Mutating an antibody Fv against a zinc-ribbon domain-containing protein

The target was a zinc-ribbon domain-containing protein, possibly just one domain of it: MFIIWGTRPLTKNFGTTSQALTCRHCNNTSYFNIVSHKIWFTLYFIPIFPIEIERKIECPICEYGYSVKKEQFREILKEEGIGV

The starting Fv, numbered sequentially along each chain, was: VH: DVQLQESGPSLVKPSQTLSLTCSVTGDSVTRGFWSWIRKFPGNRLEYMGYVIDTGRVYYNPSLKSRISITRDTSKNQYYLDLNSVTTEDTATYYCANDTENYWGQGTLVTVSA VL: DIVLTQSPATLSVTPGNSVSLSCRASQSVLLQLHWYQQKSHESPRLLIKYASERESGIPSRFRGRGRGTRFRLSINSVETEDFGMYFCQQSLQPPATFGGGTKLEIK

Folding the sequences together gives this model.
Amino acid sequence: MFIIWGTRPLTKNFGTTSQALTCRHCNNTSYFNIVSHKIWFTLYFIPIFPIEIERKIECPICEYGYSVKKEQFREILKEEGIGV
Amino acid sequence: DVQLQESGPSLVKPSQTLSLTCSVTGDSVTRGFWSWIRKFPGNRLEYMGYVIDTGRVYYNPSLKSRISITRDTSKNQYYLDLNSVTTEDTATYYCANDTENYWGQGTLVTVSA
Amino acid sequence: DIVLTQSPATLSVTPGNSVSLSCRASQSVLLQLHWYQQKSHESPRLLIKYASERESGIPSRFRGRGRGTRFRLSINSVETEDFGMYFCQQSLQPPATFGGGTKLEIK
């Protein structure tokens, strides 16, 4: 029996901004995605705990966006009316 | 260490084109956002526009018919051209980089007959 | 364009005292509000990014807070080098816009 460990990237989309925003990078107007990008430590392919977390508000077209700290991310979700 | 420096004429006559150069050292103009911002007498700041890594430009709609921003990647410079200037275009002009962490020293351009 | 309204226009303070500067946006800018200091004959200097994050090298007496449409910059125990102009700037919607500024001057 072998111990198997690794990492797994997981992305969670919490929803979009309630306002359409104009992307500074691609100049398209869209509702930006409110996402977290996580890299998980796995044992036997089961995610155990996250080892890296990035929280972003990003353009759905070119993925340019704004990284946000955890506390600020929670406030943005509350402001946009997204339950977490 | 990133440095930006504006250069160009300090006096321009009305109806002429104002042309400025931003010389960049310590970073490449092919990365990020490279902006022009001006400060009028009376401490009002206006974001004029920018050029991004792909060469795409953005212009403030208030200036769109008169403004051009270009770059020369071989010289690591980017440029501002503002056509048909009036005395209302008298301001200190700044170049600045992405998220405006680095600014040039600014150059005063006076538009006067 | 998003209009940023700063108040007061001028703030006189004795060094050692604390002050608070206000910036109000005409519509939500989420957390995309930044604070700059500009002293006479100098370029603007970024103090606070994303409403509350101090830029590297900025003293801890500078503190930003707020979200959405209402933001404040606090300066605890003002020092003589702190006098000058303070601007807020939003970066959520192009064009980026600046507030009209608050002049911090010695009382």
């Amino acid at each position: 029996m072998f111990i198997i460990w690794g990492t797994r990237p997981l992305t969670k989309n919490f929803g979009t901004t309630s306002q359409a925003l104009t992307c500074r990078h691609c100049n398209n107007t869209s509702y930006f995605n409110i996402v977290s990008h996580k890299i998980w430590f796995t044992l036997y392919f089961i995610p155990i705990f996250p080892i890296e977390i990035e929280r972003k508000i990003e353009c759905p077209i070119c993925e340019y966006g704004y990284s946000v700290k955890k506390e600020q991310f929670r406030e943005i979700l509350k402001e946009e009316g997204i339950g977490v | 260490d990133v440095q930006l420096q504006e250069s160009g004429p300090s006096l321009v006559k009305p109806s002429q084109t104002l042309s400025l150069t931003c010389s960049v050292t310590g970073d490449s103009v092919t990365r990020g956002f490279w902006s022009w911002i001006r400060k009028f007498p009376g401490n009002r700041l206006e974001y004029m526009g920018y050029v991004i890594d792909t060469g795409r430009v953005y212009y403030n709609p208030s200036l769109k018919s008169r403004i051009s921003i270009t770059r020369d990647t071989s010289k690591n410079q980017y440029y501002l051209d503002l056509n048909s200037v009036t005395t209302e275009d008298t301001a200190t002009y700044y170049c600045a980089n992405d998220t405006e962490n680095y600014w040039g020293q600014g150059t005063l351009v006076t538009v006067s007959a | 364009d998003i209009v940023l309204t700063q108040s007061p226009a001028t703030l006189s303070v004795t060094p050692g005292n604390s002050v608070s500067l206000s910036c109000r946006a005409s519509q939500s800018v989420l957390l995309q509000l930044h604070w700059y200091q500009q002293k006479s004959h100098e370029s603007p200097r970024l103090l606070i990014k994303y409403a509350s994050e101090r830029e590297s090298g900025i003293p801890s007496r500078f503190r930003g807070r707020g979200r959405g449409t209402r933001f404040r910059l606090s300066i605890n125990s003002v020092e003589t080098e702190d006098f000058g102009m303070y601007f807020c700037q939003q970066s959520l919607q192009p064009p980026a816009t600046f507030g009209g500024g608050t002049k911090l001057e010695i009382k």

All structures here were predicted, and each mutation's effect was judged from the modelled interface rather than measured.

The first design, VH Phe33Asp, ranked level with the starting Fv, our initial reference. In CDR-H1, the phenylalanine had rested against Arg24 and Tyr64 of the target. Aspartate gave up Tyr64 but stayed against Arg24, forming a salt bridge with it and a hydrogen bond to the target's His25. Polar contacts apparently made up for the missing ring, and with nothing gained, we kept the phenylalanine.

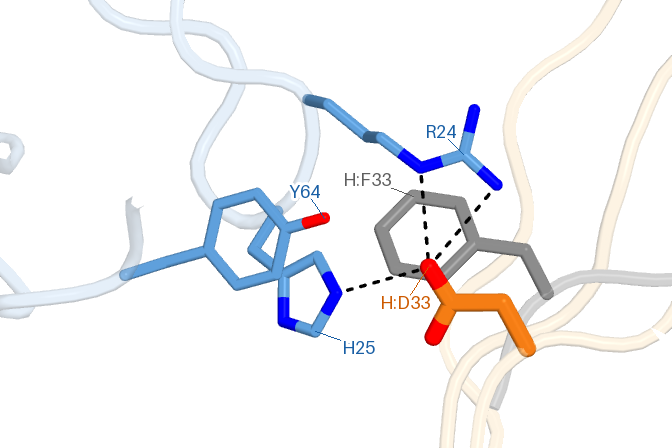
VH Phe33Asp is shown with the old side chain in gray, the new one in orange, and target residues Arg24, His25 and Tyr64 in blue. Only one of the repeated predictions is pictured each time, with dashes for its possible hydrogen bonds; some don't hold up in repeat predictions, and the text doesn't count them.

VL Gln93Thr, in CDR-L3, ranked worse than the reference. The glutamine had hydrogen-bonded to the target backbone at Ala20 and Thr22 while lying against Leu21. With threonine, the complex could not be modelled reliably. Threonine is polar too, but it is shorter and branches close to the main chain, so it may have lacked the reach.

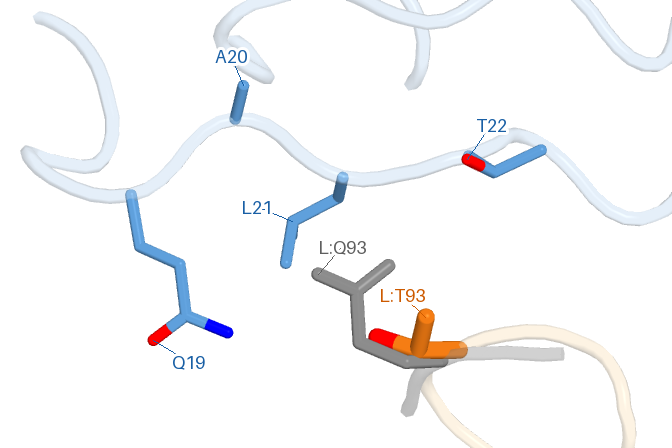
VL Gln93Thr is shown beside target residues Gln19, Ala20, Leu21 and Thr22.

The pair VH Phe33His/VL Gln27Asp ranked far worse. VH Phe33 had covered the target's Arg24 and Tyr64, whereas VL Gln27, in CDR-L1, had only grazed its Gln19. The design put a smaller, more polar ring at one site and a negative charge at the other. No dependable binding arrangement emerged, and we could not assign the damage to either mutation.

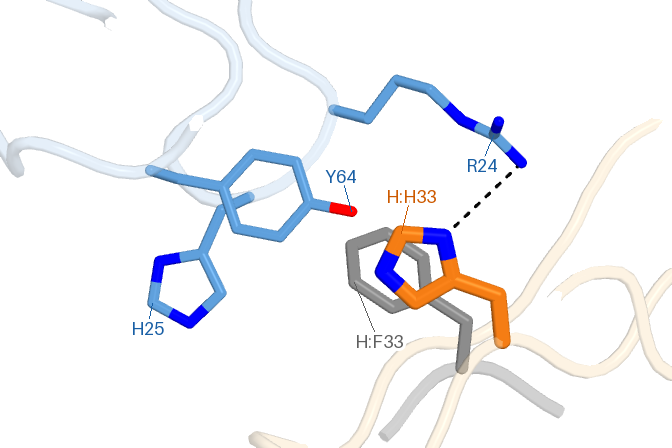
VH Phe33His is shown beside target residues Arg24, His25 and Tyr64.

With VH Ile52Thr, the ranking was essentially unchanged. This CDR-H2 isoleucine had leaned on the target's His25, and the smaller threonine merely brushed His25 and Arg24. That hydrophobic contact therefore seemed to contribute little, although the reference stayed as it was.

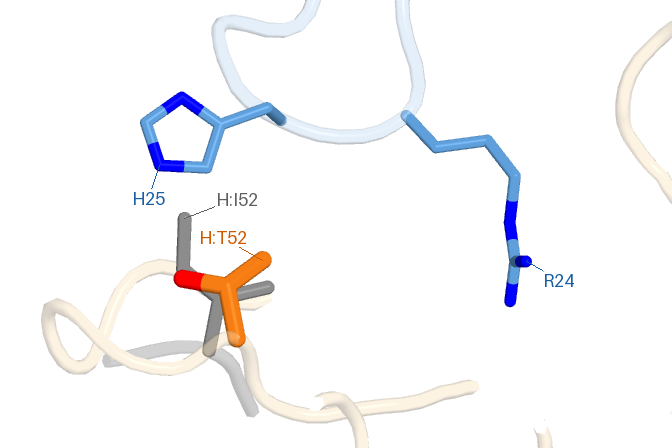
VH Ile52Thr is shown beside target residues Arg24 and His25.

VH Phe33Ile ranked worse. The contacts with the target's Arg24 and Tyr64 gave way to an uncertain placement of the Fv. Since aspartate had been tolerated here, a ring was not indispensable. More likely, isoleucine offered neither a flat face for the arginine to lie against nor a charge to pair with it.

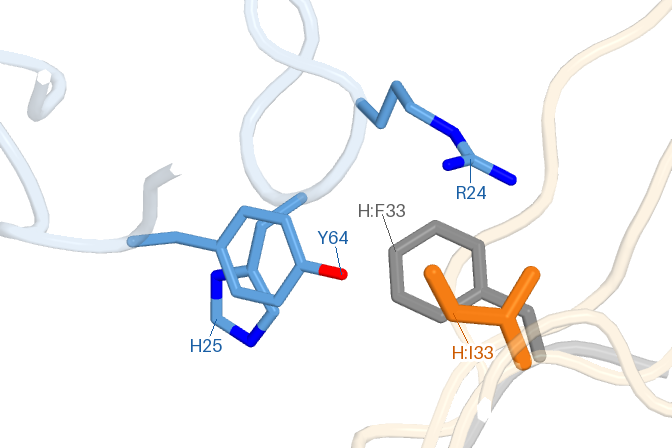
VH Phe33Ile is shown with target residues Arg24, His25 and Tyr64.

Next came VH Ile52His/VL Ser28Asn, which ranked far worse. The isoleucine had touched the target's His25, and the CDR-L1 serine had hydrogen-bonded to Glu79 on a target helix. Crowding by the histidine or a poorer fit for the longer asparagine was conceivable, but without a trustworthy model of the complex, and with both changed together, the cause stayed open.

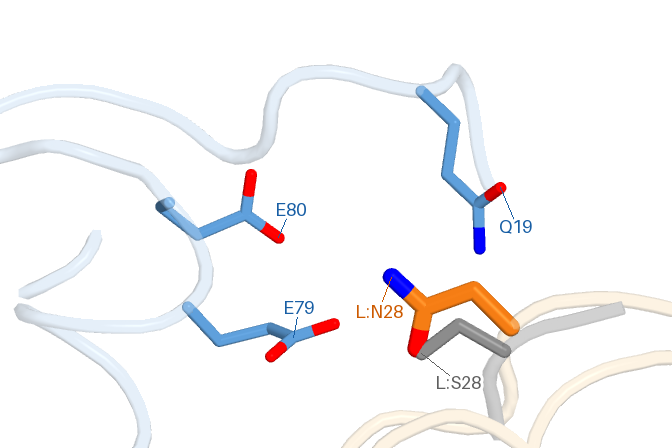
VL Ser28Asn is shown beside target residues Gln19, Glu79 and Glu80.

VH Tyr58Phe, in CDR-H2, ranked about the same as the reference. The tyrosine had hardly reached the target's Asn27, and the phenylalanine settled against it. Nearby, VH Arg56 gained a hydrogen bond to the backbone of target Cys26. The hydroxyl appeared dispensable, but the added contacts brought no advantage, and the mutation was dropped.

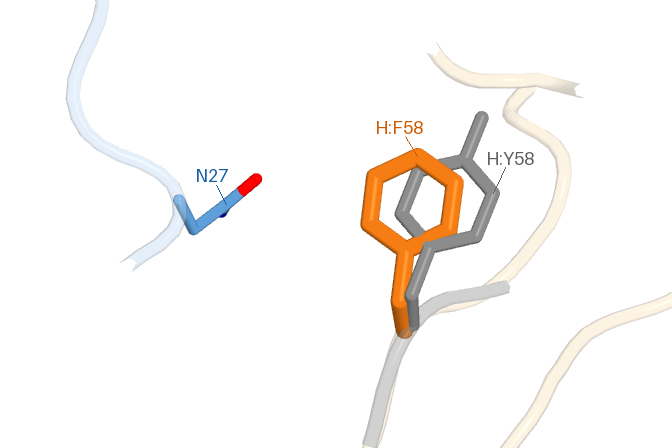
VH Tyr58Phe is shown beside target residue Asn27.

The combination VL Leu31Phe/Ala51Arg ranked better. In CDR-L1, phenylalanine kept the leucine's contacts with Gln72 and Ile76 on the target helix, using a larger hydrophobic surface. In CDR-L2, the alanine had made no lasting contact, whereas arginine reached the target's Glu75 and formed a salt bridge. Meanwhile, VL Ser52 lost its hydrogen bond to Gln72, and framework residue VL Arg67 no longer lay against Glu75. A ring and a positive charge plausibly suited a helix bearing both hydrophobic and acidic side chains, though their separate shares were unknown. Both mutations entered the new reference.

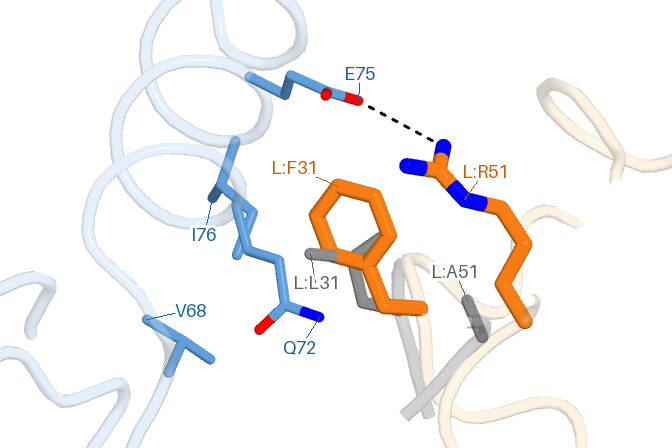
VL Leu31Phe/Ala51Arg is shown beside target residues Val68, Gln72, Glu75 and Ile76.

Repeated on this background, VH Phe33Ile again ranked worse. The ring had still been lying on the target's Arg24 and Tyr64, and its replacement once more left the docking uncertain. The VL mutations evidently could not make up for it.

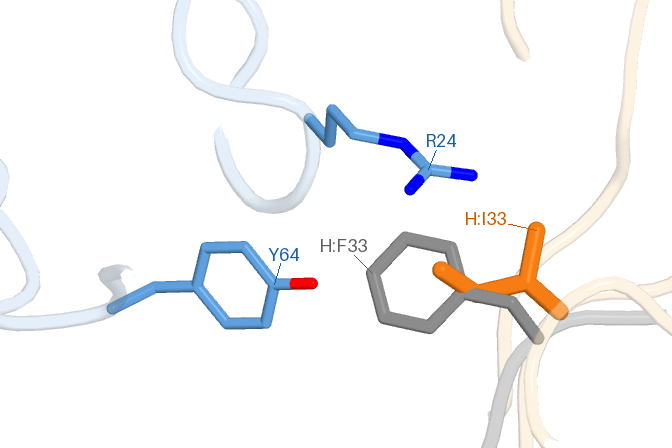
VH Phe33Ile is shown with target residues Arg24 and Tyr64.

VH Asp98Gln, in CDR-H3, also ranked worse than the reference. The aspartate had formed a salt bridge with the target's Arg24, which the neutral glutamine scarcely touched. A hydrogen bond from the VH Val57 backbone to target Asn27 disappeared too, while VL Gln93 gained one to the backbone of target Ala20. The simplest reading was that Arg24 needed a negative partner here.

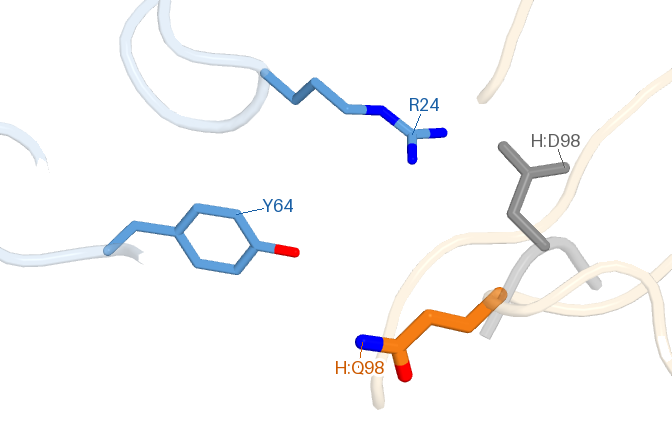
VH Asp98Gln is shown beside target residues Arg24 and Tyr64.

The design carrying VL Leu30Ser ranked better. This CDR-L1 leucine had made only glancing contact with the target's Ile57, Glu79 and Glu80, and the serine just skimmed Gln19. The larger changes lay elsewhere: VL Phe31 now met target Ile57, VL Tyr50 met Tyr66, and VH Phe33 met His25. Against that, the salt bridge from VL Arg51 to Glu75 was lost, as were hydrogen bonds to Asn27 and the Thr22 backbone. Removing a poorly used hydrophobic side chain near acidic residues may have let the neighboring rings settle more closely. This design became the reference.

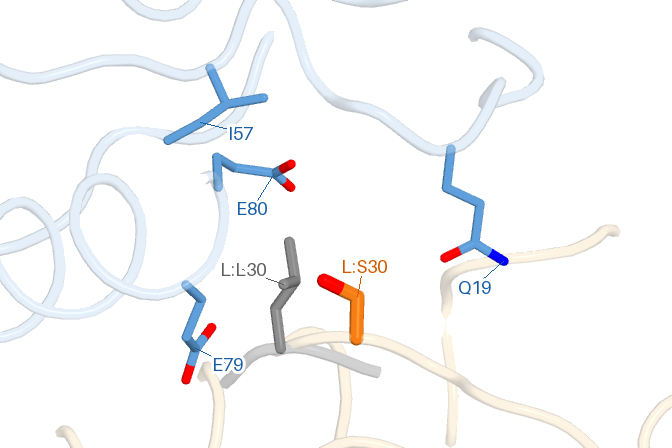
VL Leu30Ser is shown beside target residues Gln19, Ile57, Glu79 and Glu80.

VH Ser35Leu ranked worse. Neither side chain at this CDR-H1 position made persistent contact with the target. However, framework residue VH Tyr47 lost its hydrogen bond to target Arg24, and VH Tyr50 stopped lying against that same arginine. The bulkier leucine probably disturbed the residues surrounding Arg24, an indirect cost from a position that did not itself hold the target.

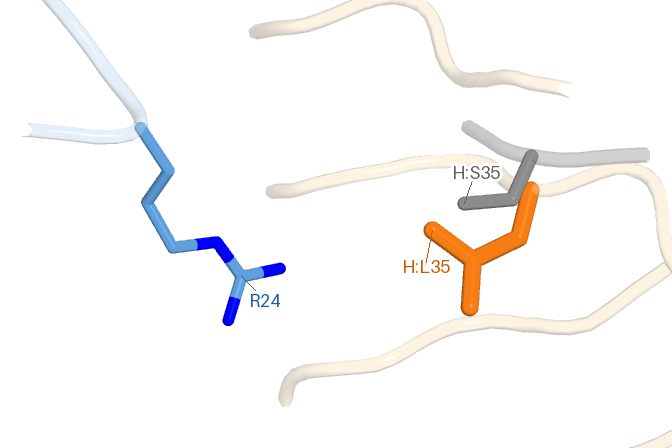
VH Ser35Leu is shown with target residue Arg24.

With VL Gln32Leu, the design ranked better. The CDR-L1 glutamine had rested on the target's Tyr66, and leucine kept that contact while adding Leu21. These two strand residues offered a largely nonpolar surface, which probably suited leucine more than an amide. The target's Gln19 also gained hydrogen bonds from VL Ser28 and a contact with VL Leu92. We carried this mutation into the reference.

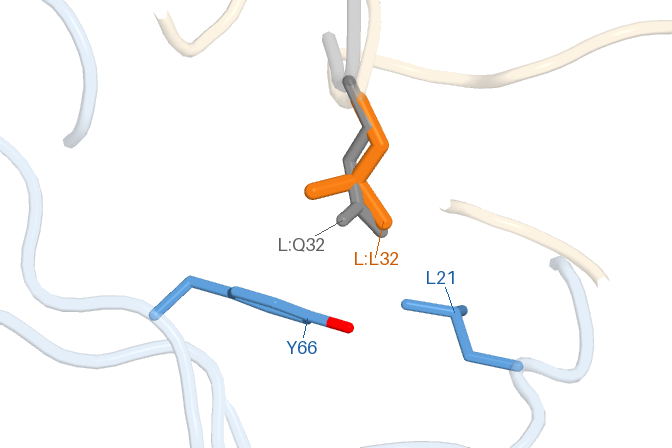
VL Gln32Leu is shown beside target residues Leu21 and Tyr66.

VL Pro94Ile, in CDR-L3, left the ranking about where it was. Proline and isoleucine both sat against the target's Thr22. Elsewhere, VH Tyr58 moved against His25 and Asn27 of the target and took over a hydrogen bond to the His25 backbone from VH Arg56. Either nonpolar side chain seemed adequate, and the proline stayed.

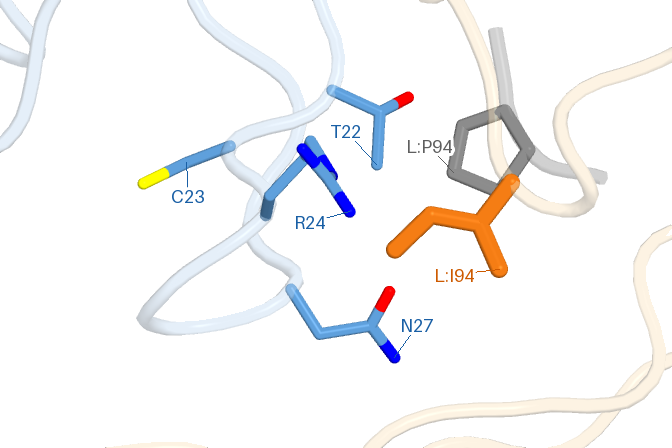
VL Pro94Ile is shown beside target residues Thr22, Cys23, Arg24 and Asn27.

VL Phe31Arg/Glu53Asp ranked far worse than the reference. The phenylalanine had nestled against the target's Ile57, Tyr66 and Ile76. The CDR-L2 glutamate had lain along its Val68 and Lys69, hydrogen-bonding to the Lys69 backbone. The mutant gave no convincing model of the complex. Placing a charge in a hydrophobic patch could have been costly, as could shortening the glutamate, but this design did not separate the two.

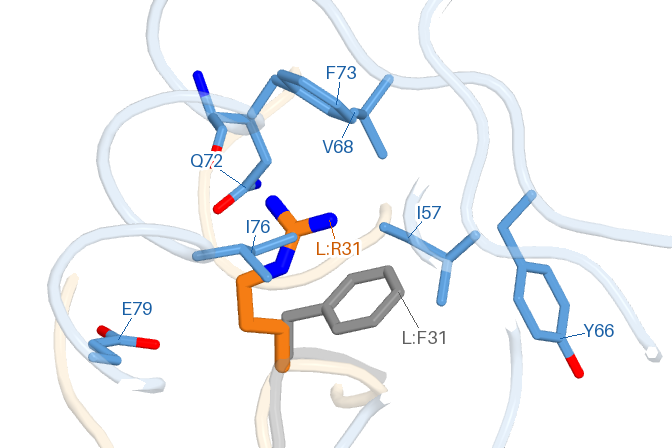
VL Phe31Arg, laid onto the earlier design's pose, is shown with target residues Ile57, Tyr66, Val68, Gln72, Phe73, Ile76 and Glu79.

The best design overall therefore carried VL Leu30Ser/Leu31Phe/Gln32Leu/Ala51Arg, with VH unchanged. It ranked far better than the starting Fv, and its interface was predicted with confidence.

Its sequence was: VH: DVQLQESGPSLVKPSQTLSLTCSVTGDSVTRGFWSWIRKFPGNRLEYMGYVIDTGRVYYNPSLKSRISITRDTSKNQYYLDLNSVTTEDTATYYCANDTENYWGQGTLVTVSA VL: DIVLTQSPATLSVTPGNSVSLSCRASQSVSFLLHWYQQKSHESPRLLIKYRSERESGIPSRFRGRGRGTRFRLSINSVETEDFGMYFCQQSLQPPATFGGGTKLEIK

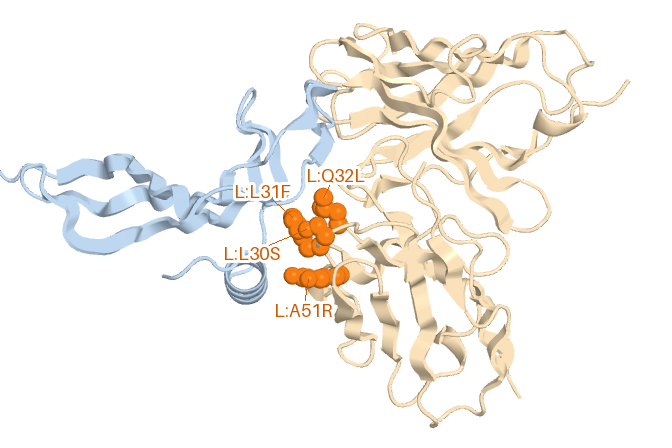
The whole final complex is shown with the target in pale blue, the Fv in pale orange, and the side chains that differ from the start as orange spheres.

So what did this target want? Around its Arg24 and His25 loop, the predictions favored keeping the negative charge of VH Asp98, the aromatic surroundings of VH Phe33, Tyr47 and Tyr50, and a small residue at VH 35. Aspartate was an acceptable alternative at VH 33, and conservative changes at VH 52, VH 58 and VL 94 made little difference.

Over the target's Leu21, Ile57, Tyr66 and Ile76, the predictions favored hydrophobic cover from VL Phe31 and Leu32, with a small serine beside them at VL 30. VL Arg51, introduced together with Phe31, faced the acidic helix and ended up pairing with Glu79 and hydrogen-bonding to Gln72. Around this patch, the best design retained polar side chains at VL Ser28, for target Gln19, and VL Glu53, for the Lys69 backbone.

The single changes to avoid, according to the predictions, were isoleucine at VH 33, leucine at VH 35, neutral glutamine at VH 98 and the shorter threonine at VL 93. VH Phe33His/VL Gln27Asp, VH Ile52His/VL Ser28Asn and VL Phe31Arg/Glu53Asp were strongly disfavored as pairs. Overall, the models preferred charge pairing at the target's Arg24 and close nonpolar contact around its Tyr66.